Mutational analysis of a minibinder designed against Ssb3

The starting design was a 68-residue minibinder that rested three helices against Ssb3, a single-stranded DNA binding protein from Eurotiales. All structures and binding outcomes were computed, not measured.

Target sequence: MSLQTPRILPAHLHAFHPSSGSSSHTVRILGTVSALRGDTATLTCGNNGDVTLILKSDSHLQMGRVVEVVGKVAELEGGQGLGIRVLATTDWGNPADCDYKIYENVVEVTHKLKPIFYDSNE

Starting design: DEKFLLKLEKKVFAKGSPKDALVIVAYDLYLHLGDYEKLKKKFKPYEKDYGVTIDELMKKAEEILNSN

Structure prediction before any mutation:
């Protein structure tokens, strides 16, 4: 069992698609809530594009807040690409207090250190 | 501790620099591995590329956590 849920940017979604052969489709992503509509939301990921979130009925996202989302990669209806079915959210607060460039670097460094993150603890 | 990782991340993302991303990743790896000596061993090959030791990164994490 992996204790790490990989941090991603929107461009990485396809690597965690259920059909990719991976045993885990759960990812972690940071972004700002830029739209809310019924059972979906849009998460804006700095200058890296947007991700559609498929919300649970009890989701409590707020417009304009920075949130960390843990969820499963899923296909959107109507051939609209990939999104994330939300499992958990953590409110990180005001976008003015969150330098997204640092998050980009965290994702990049995590990618470069893949062997350590995915190695066995044996 | 997971609560310390979240505290570290919030402080870094609010007032840190892009170089502090490596501090976050090192702390996250520490929590994942649960063994500091194992972390030092596994990170050793990367120290020259980043110009920093794991001891320096973990000291920086502690400094950030204790700030303010």
């Amino acid at each position: 069992m992996s204790l790490q849920t990989p941090r991603i940017l929107p461009a990485h979604l396809h690597a965690f698609h259920p059909s990719s052969g991976s045993s885990s489709h759960t990812v972690r992503i940071l972004g700002t809530v830029s739209a809310l509509r019924g059972d979906t939301a849009t998460l804006t990921c700095g200058n890296n594009g947007d991700v559609t979130l498929i919300l649970k009925s009890d989701s409590h996202l707020q417009m304009g807040r920075v949130v960390e989302v843990v969820g499963k990669v899923a296909e959107l209806e109507g051939g609209q690409g990939l999104g994330i079915r939300v499992l958990a959210t953590t409110d990180w607060g005001n976008p003015a207090d969150c330098d997204y460039k640092i998050y980009e670097n965290v994702v990049e460094v995590t990618h470069k250190l893949k062997p350590i993150f995915y190695d066995s603890n044996e | 501790d997971e609560k310390f990782l979240l505290k570290l991340e919030k402080k870094v993302f609010a007032k840190g620099s892009p170089k502090d991303a490596l501090v976050i990743v090192a702390y996250d790896l520490y929590l994942h591995l649960g063994d500091y000596e194992k972390l030092k061993k596994k990170f050793k090959p990367y120290e020259k590329d980043y110009g920093v030791t794991i001891d320096e990164l973990m000291k920086k994490a502690e400094e950030i956590l204790n700030s303010n």

On binder helix 1, F13 sat in a pocket formed by target L30, W92, C98, I102, Y103 and V106, while binder L6, E9 and K10 lay against target W92. Helix 2 laid A21, I24, V25 and L29 along a largely nonpolar surface that included target V106, V109, I116 and F117, and helix 3 covered target L113 and I116. Binder E9 and D28 both formed salt bridges with target R7. This design was the first running best, and each trial mutated the running best of the time.

Trial 1. Following D28E, the target was predicted to be bound about as well as by the running best. The longer acid kept the salt bridge to target R7 and reached target R28, but left target F117. The gain and loss may have cancelled, and the mutation was not kept.

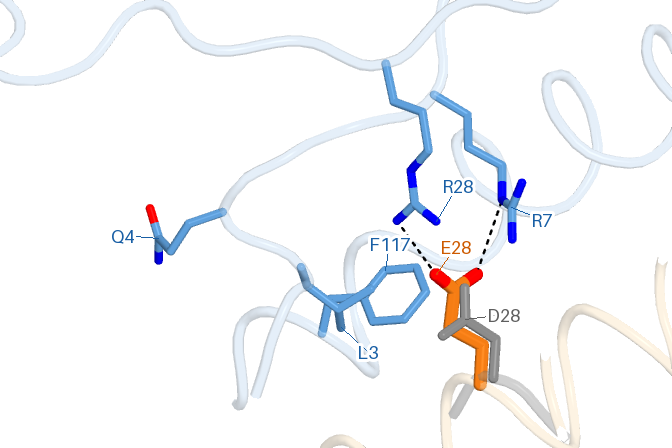
D28E near target R7, R28 and F117, with the old side chain gray, the new one orange and target residues blue. The close-ups each come from a single predicted structure, whose polar contacts are dashed; the description keeps to bonds found in a majority of the models.

Trial 2. The K10E form was predicted to grip the target less tightly and was discarded. Lysine had rested on target W92, whereas glutamate only grazed it. Binder L6 also left that ring, and binder F13 lost target C98. Lysine's long aliphatic stem and positive charge probably suited the tryptophan better.

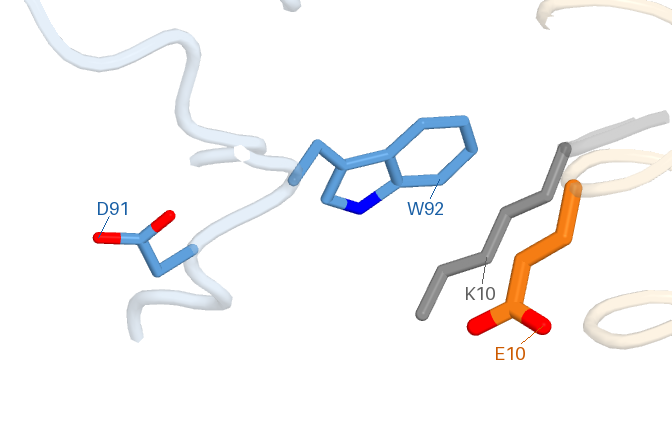
K10E beside target D91 and W92.

Trial 3. The F13Y, P18I, D28E variant was a stronger predicted binder and became the running best. Y13 kept the backbone hydrogen bond to target D99 and the pocket contacts except V106. At the start of helix 2, I18 packed against target N105, replacing a backbone hydrogen bond, and E28 held target R7 while touching target L3. This trial alone could not apportion the gain.

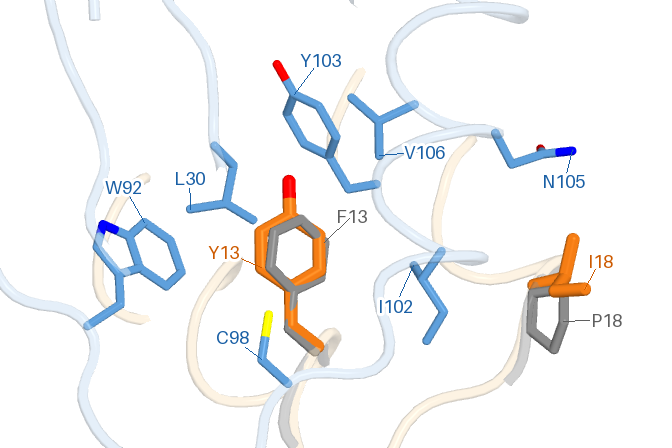
F13Y and P18I among target L30, W92, I102, Y103 and N105.

Trial 4. With A21H, predicted binding was compromised, so alanine stayed. Histidine met the same target residues, N105 and V106, but binder I18 lost N105 as contacts formed elsewhere with target V109 and T110. The bulkier ring may have shifted helix 2 where it lay close to the target.

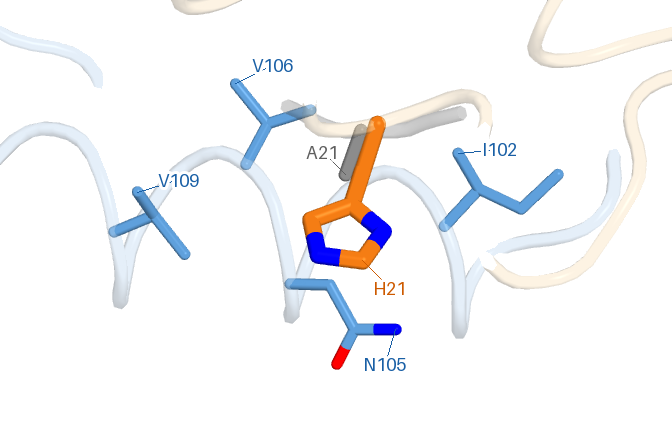
A21H facing target I102, N105, V106 and V109.

Trial 5. Following L5F, L29A and H32Y, modelled binding roughly matched that of the running best, and none was kept. Position 5 moved from target M1 to L3, position 29 exchanged target I116 for Y118, and Y32 hydrogen-bonded to target Q4 instead of the F117 backbone. Other packing was both gained and lost, suggesting a rearrangement without net benefit.

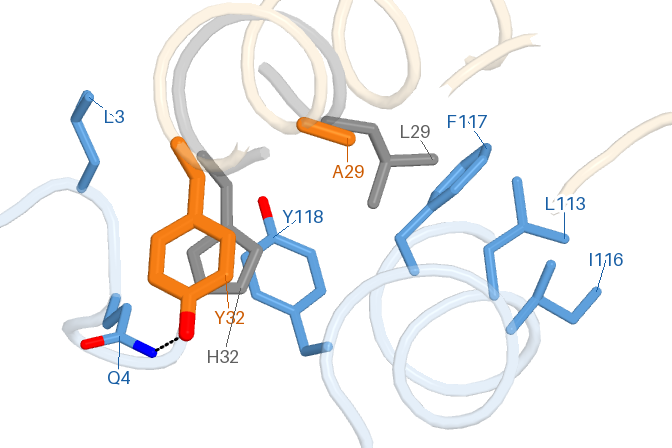
H32Y and L29A near target Q4, I116, F117 and Y118.

Trial 6. The L29F form was computed to grip the target about as tightly and was not adopted. Leucine had touched target I116 and F117, while phenylalanine reached target L3, T110, L113, F117 and Y118. Binder F43 and Y46 both lost target L113, so the ring may simply have taken over surface from helix 3.

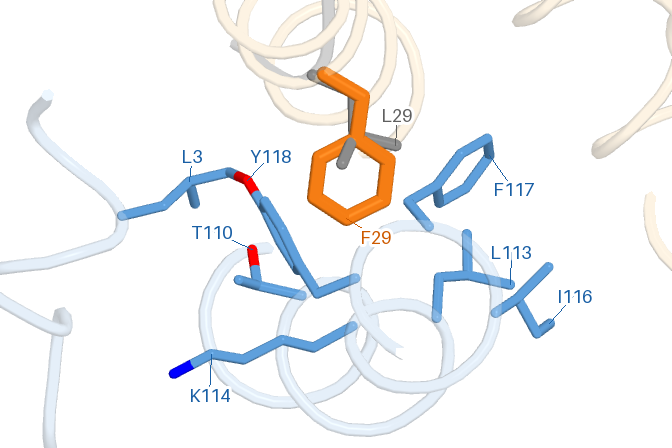
L29F among target L3, T110, L113, F117 and Y118.

Trial 7. The E9D, Y13E, V25M variant was a far weaker predicted binder and was dropped. It could not be placed reliably, so its contacts were unknown. The mutations shortened the acid paired with target R7, put a charge at the pocket position and lengthened a side chain facing target V106, V109 and F117. Any of these could have been responsible.

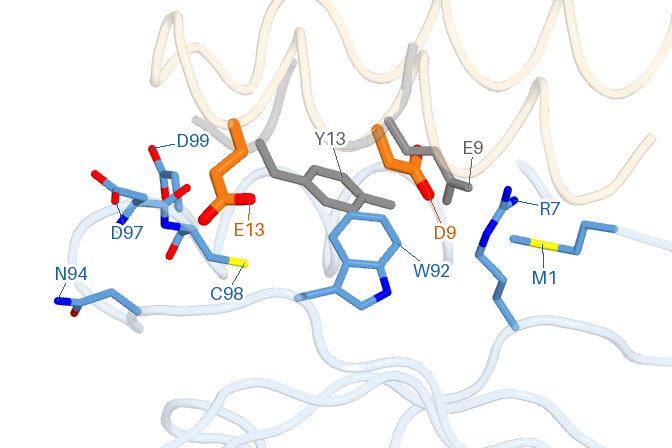
Y13E and E9D laid onto the earlier design's pose, near target R7, W92, C98 and D99.

Trial 8. With the reversion Y13F, binding was expected to suffer, and tyrosine was retained. This isolated the hydroxyl and supported a contribution from F13Y in trial 3. The contacts did not explain the preference: phenylalanine kept the pocket and regained target V106, and binder E28 added a salt bridge to target R28.

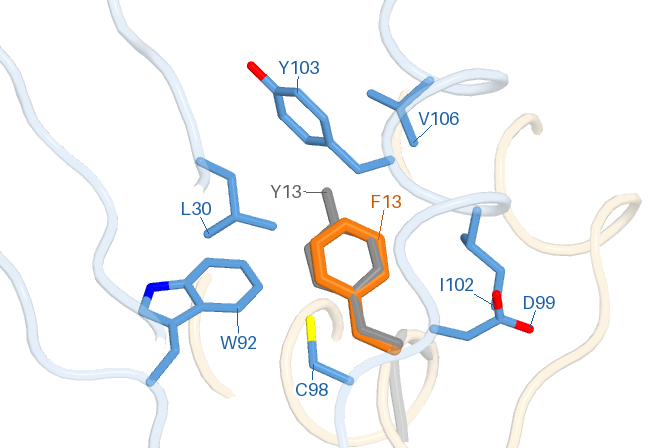
Y13F among target L30, W92, C98, I102, Y103 and V106.

Trial 9. Following V12M, Y13H and F43V, the target was predicted to be bound far less well, and the set was rejected. No dependable binding geometry emerged. Binder V12 had touched target I102, and binder F43 had covered target L113 and I116. Crowding at position 12, a more polar ring at 13 or lost bulk at 43 could each have contributed.

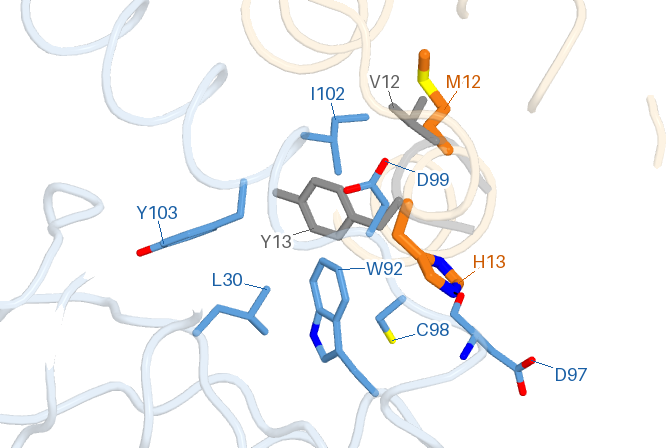
Y13H and V12M near target L30, W92, I102 and Y103.

Trial 10. The L6K form was predicted to grip the target more tightly and became the running best. This helix 1 position traded packing on target W92 for a salt bridge with target E68, and binder I18 gained target I102. Because target E68 lay close to binder E9, the added positive charge may also have eased repulsion between the acids.

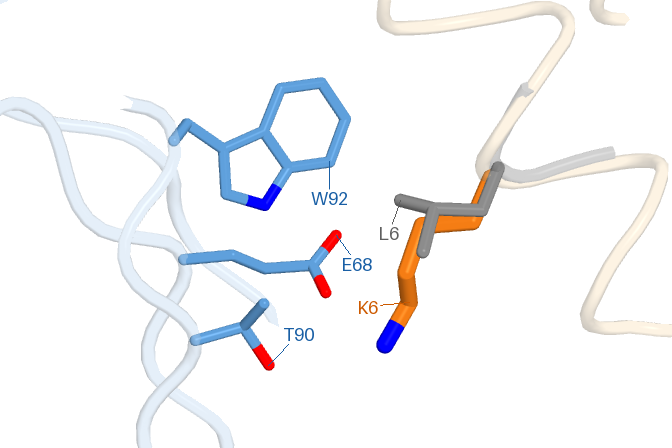
L6K beside target E68, T90 and W92.

Trial 11. The A21L, I24T, L33A variant was a far weaker binder in the prediction, had no reliable placement and was discarded. Binder A21 and I24 had both met target V106, whereas L33 had only brushed target I116. Crowding at position 21 would agree with trial 4, although the smaller side chains at 24 and 33 could also have mattered.

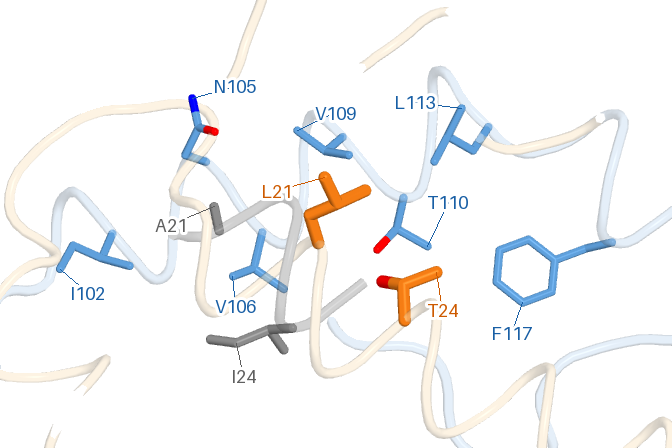
A21L and I24T laid onto the earlier design's pose, near target N105, V106 and V109.

Trial 12. With K6I, I18W and V25H, predicted binding was severely compromised, and none was carried forward. The variant's position on the target was uncertain. Possible causes were removal of the charge paired with target E68, a large ring beside target K101, I102 and N105, and a polar group facing target V106 and V109.

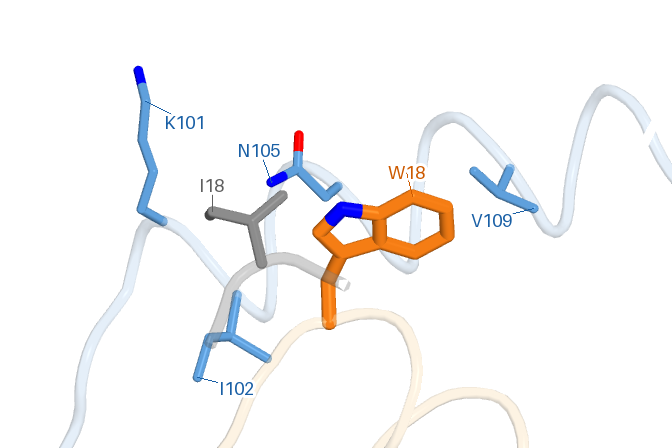
I18W near target K101, I102, N105 and V109.

Trial 13. Following K6Q, S17Q and E28D, the target was expected to be bound about as well, leaving the running best unchanged. Q6 made only glancing contact with target E68, loop position 17 remained marginal to target I102, and D28 still paired with target R7. Given trial 10, losing the lysine's salt bridge might have been costly, and the contacts did not show why it was tolerated.

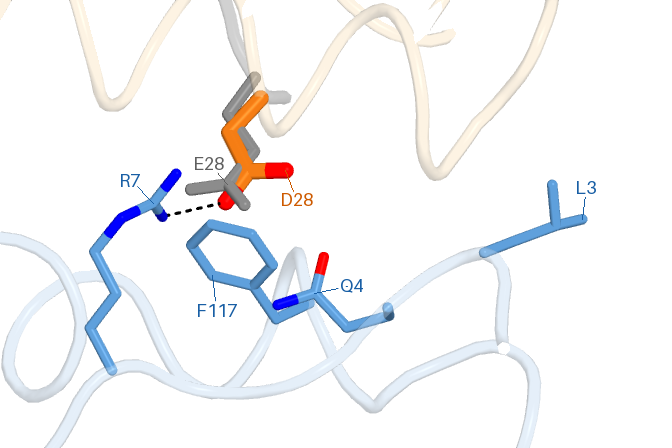
E28D near target L3, Q4, R7 and F117.

Trial 14. The L29G form gripped the target more tightly in the prediction and became the running best. Glycine gave up most of leucine's contact with target I116 and F117, but binder L22 gained target V109, and binder V25 gained target T110 and F117. Helix 2 may have settled more closely. That inference remained tentative, since the much larger phenylalanine had carried no predicted penalty.

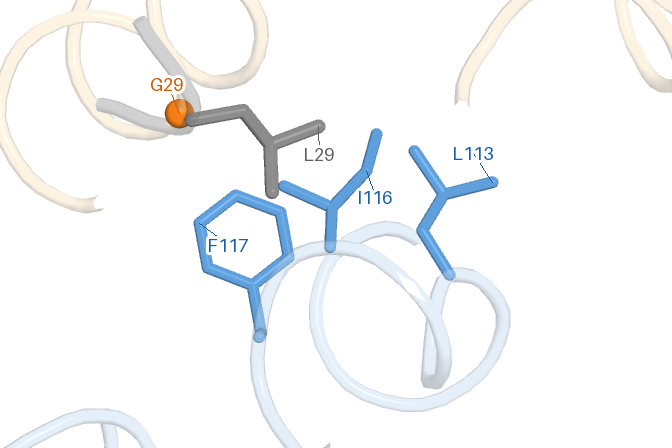
L29G opposite target L113, I116 and F117.

Trial 15. The K6Y, K10V, E28Q variant was a weaker predicted binder and was set aside. Y6 lay against target T90 and W92 without the salt bridge to E68, V10 still touched target W92, and Q28 held target R7 by a neutral hydrogen bond. Binder E2 also lost its salt bridge to target R28. Reduced charge pairing was a plausible cause, though no mutation was isolated.

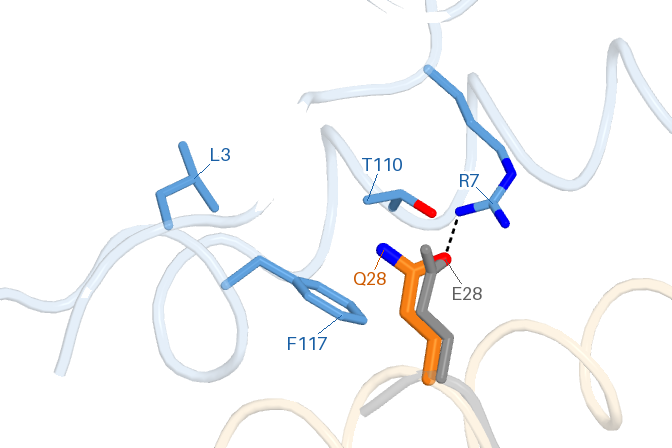
E28Q near target L3, R7, T110 and F117.

Trial 16. With E9Q, I24W and F43Y, computed binding was greatly impaired, and the running best stood. Q9 lost the salt bridge to target R7, W24 extended from target V106 to that arginine, and Y43 no longer held target L113 and I116. Binder E2 and K6 lost their salt bridges too, so several disruptions may have combined.

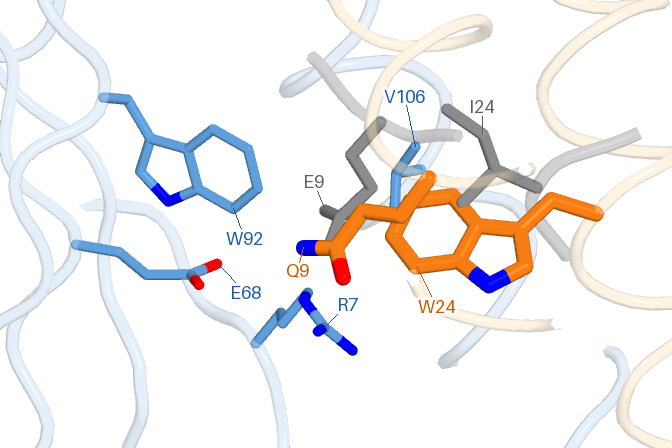
E9Q and I24W near target R7, E68, W92 and V106.

Trial 17. Following E9G, the target was predicted to be bound far less well, and glutamate was kept. Glycine lost the salt bridge to target R7 and most contact with target W92. Binder K6, V12 and Y13 also lost their interactions with target E68, I102 and C98, respectively. E9 therefore appeared to anchor helix 1, although glycine may also have loosened the helix itself.

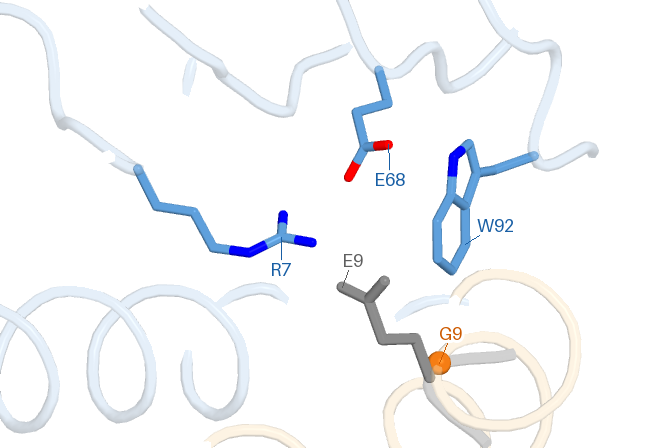
E9G beside target R7, E68 and W92.

Trial 18. The Y13V form was predicted to grip the target less tightly and was not kept. Valine preserved the backbone hydrogen bond to target D99 and touched target W92, C98 and I102, but lost L30 and Y103. Binder V12 also left target I102. The short side chain probably underfilled the pocket.

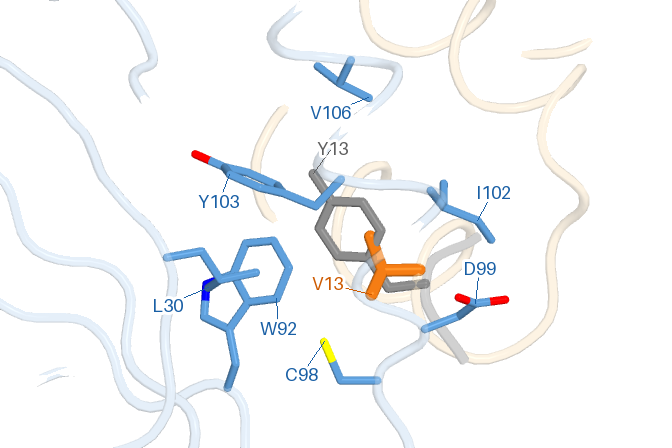
Y13V among target L30, W92, C98, D99, I102 and Y103.

The best design overall came from trial 14 and carried L6K, F13Y, P18I, D28E and L29G. It was predicted to bind far better than the starting design, with a confidently modelled interface.

Final design: DEKFLKKLEKKVYAKGSIKDALVIVAYEGYLHLGDYEKLKKKFKPYEKDYGVTIDELMKKAEEILNSN

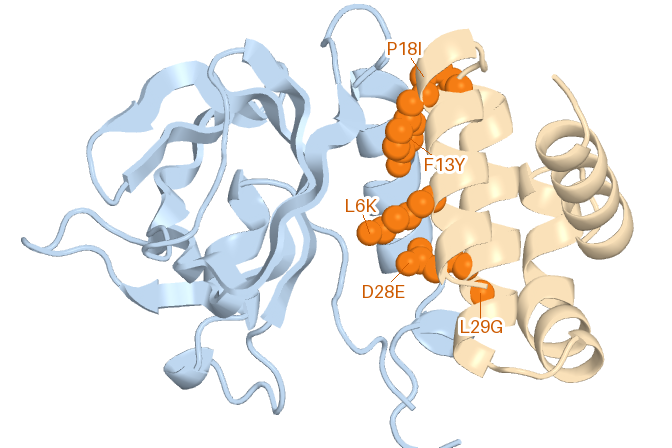
The final complex, with the target pale blue, the binder pale orange and side chains that differ from the start as orange spheres.

Overall, the predictions favored a nonpolar interface bordered by complementary charges. On binder helix 1, they favored tyrosine at position 13 to reach target L30 and Y103, glutamate at 9 for target R7, and lysine at 10 against target W92. Lysine at 6, paired with target E68, improved on leucine, although glutamine was tolerated in one combination. Either acid served at position 28 opposite target R7.

On helix 2, the favored design had a small alanine at 21 and aliphatic residues at 18, 24 and 25 along the target helix bearing I102, V106 and V109. On helix 3, F43 covered target L113 and I116. Positions 18, 24, 25 and 43 were never mutated alone, so their preferences were less certain. Glycine did best at 29, where added bulk brought no predicted gain. The predictions argued against removing the acid at 9, placing an acid at 10, shrinking the side chain at 13 or enlarging the one at 21. More tentatively, they disfavored polar substitutions in the nonpolar face of helix 2.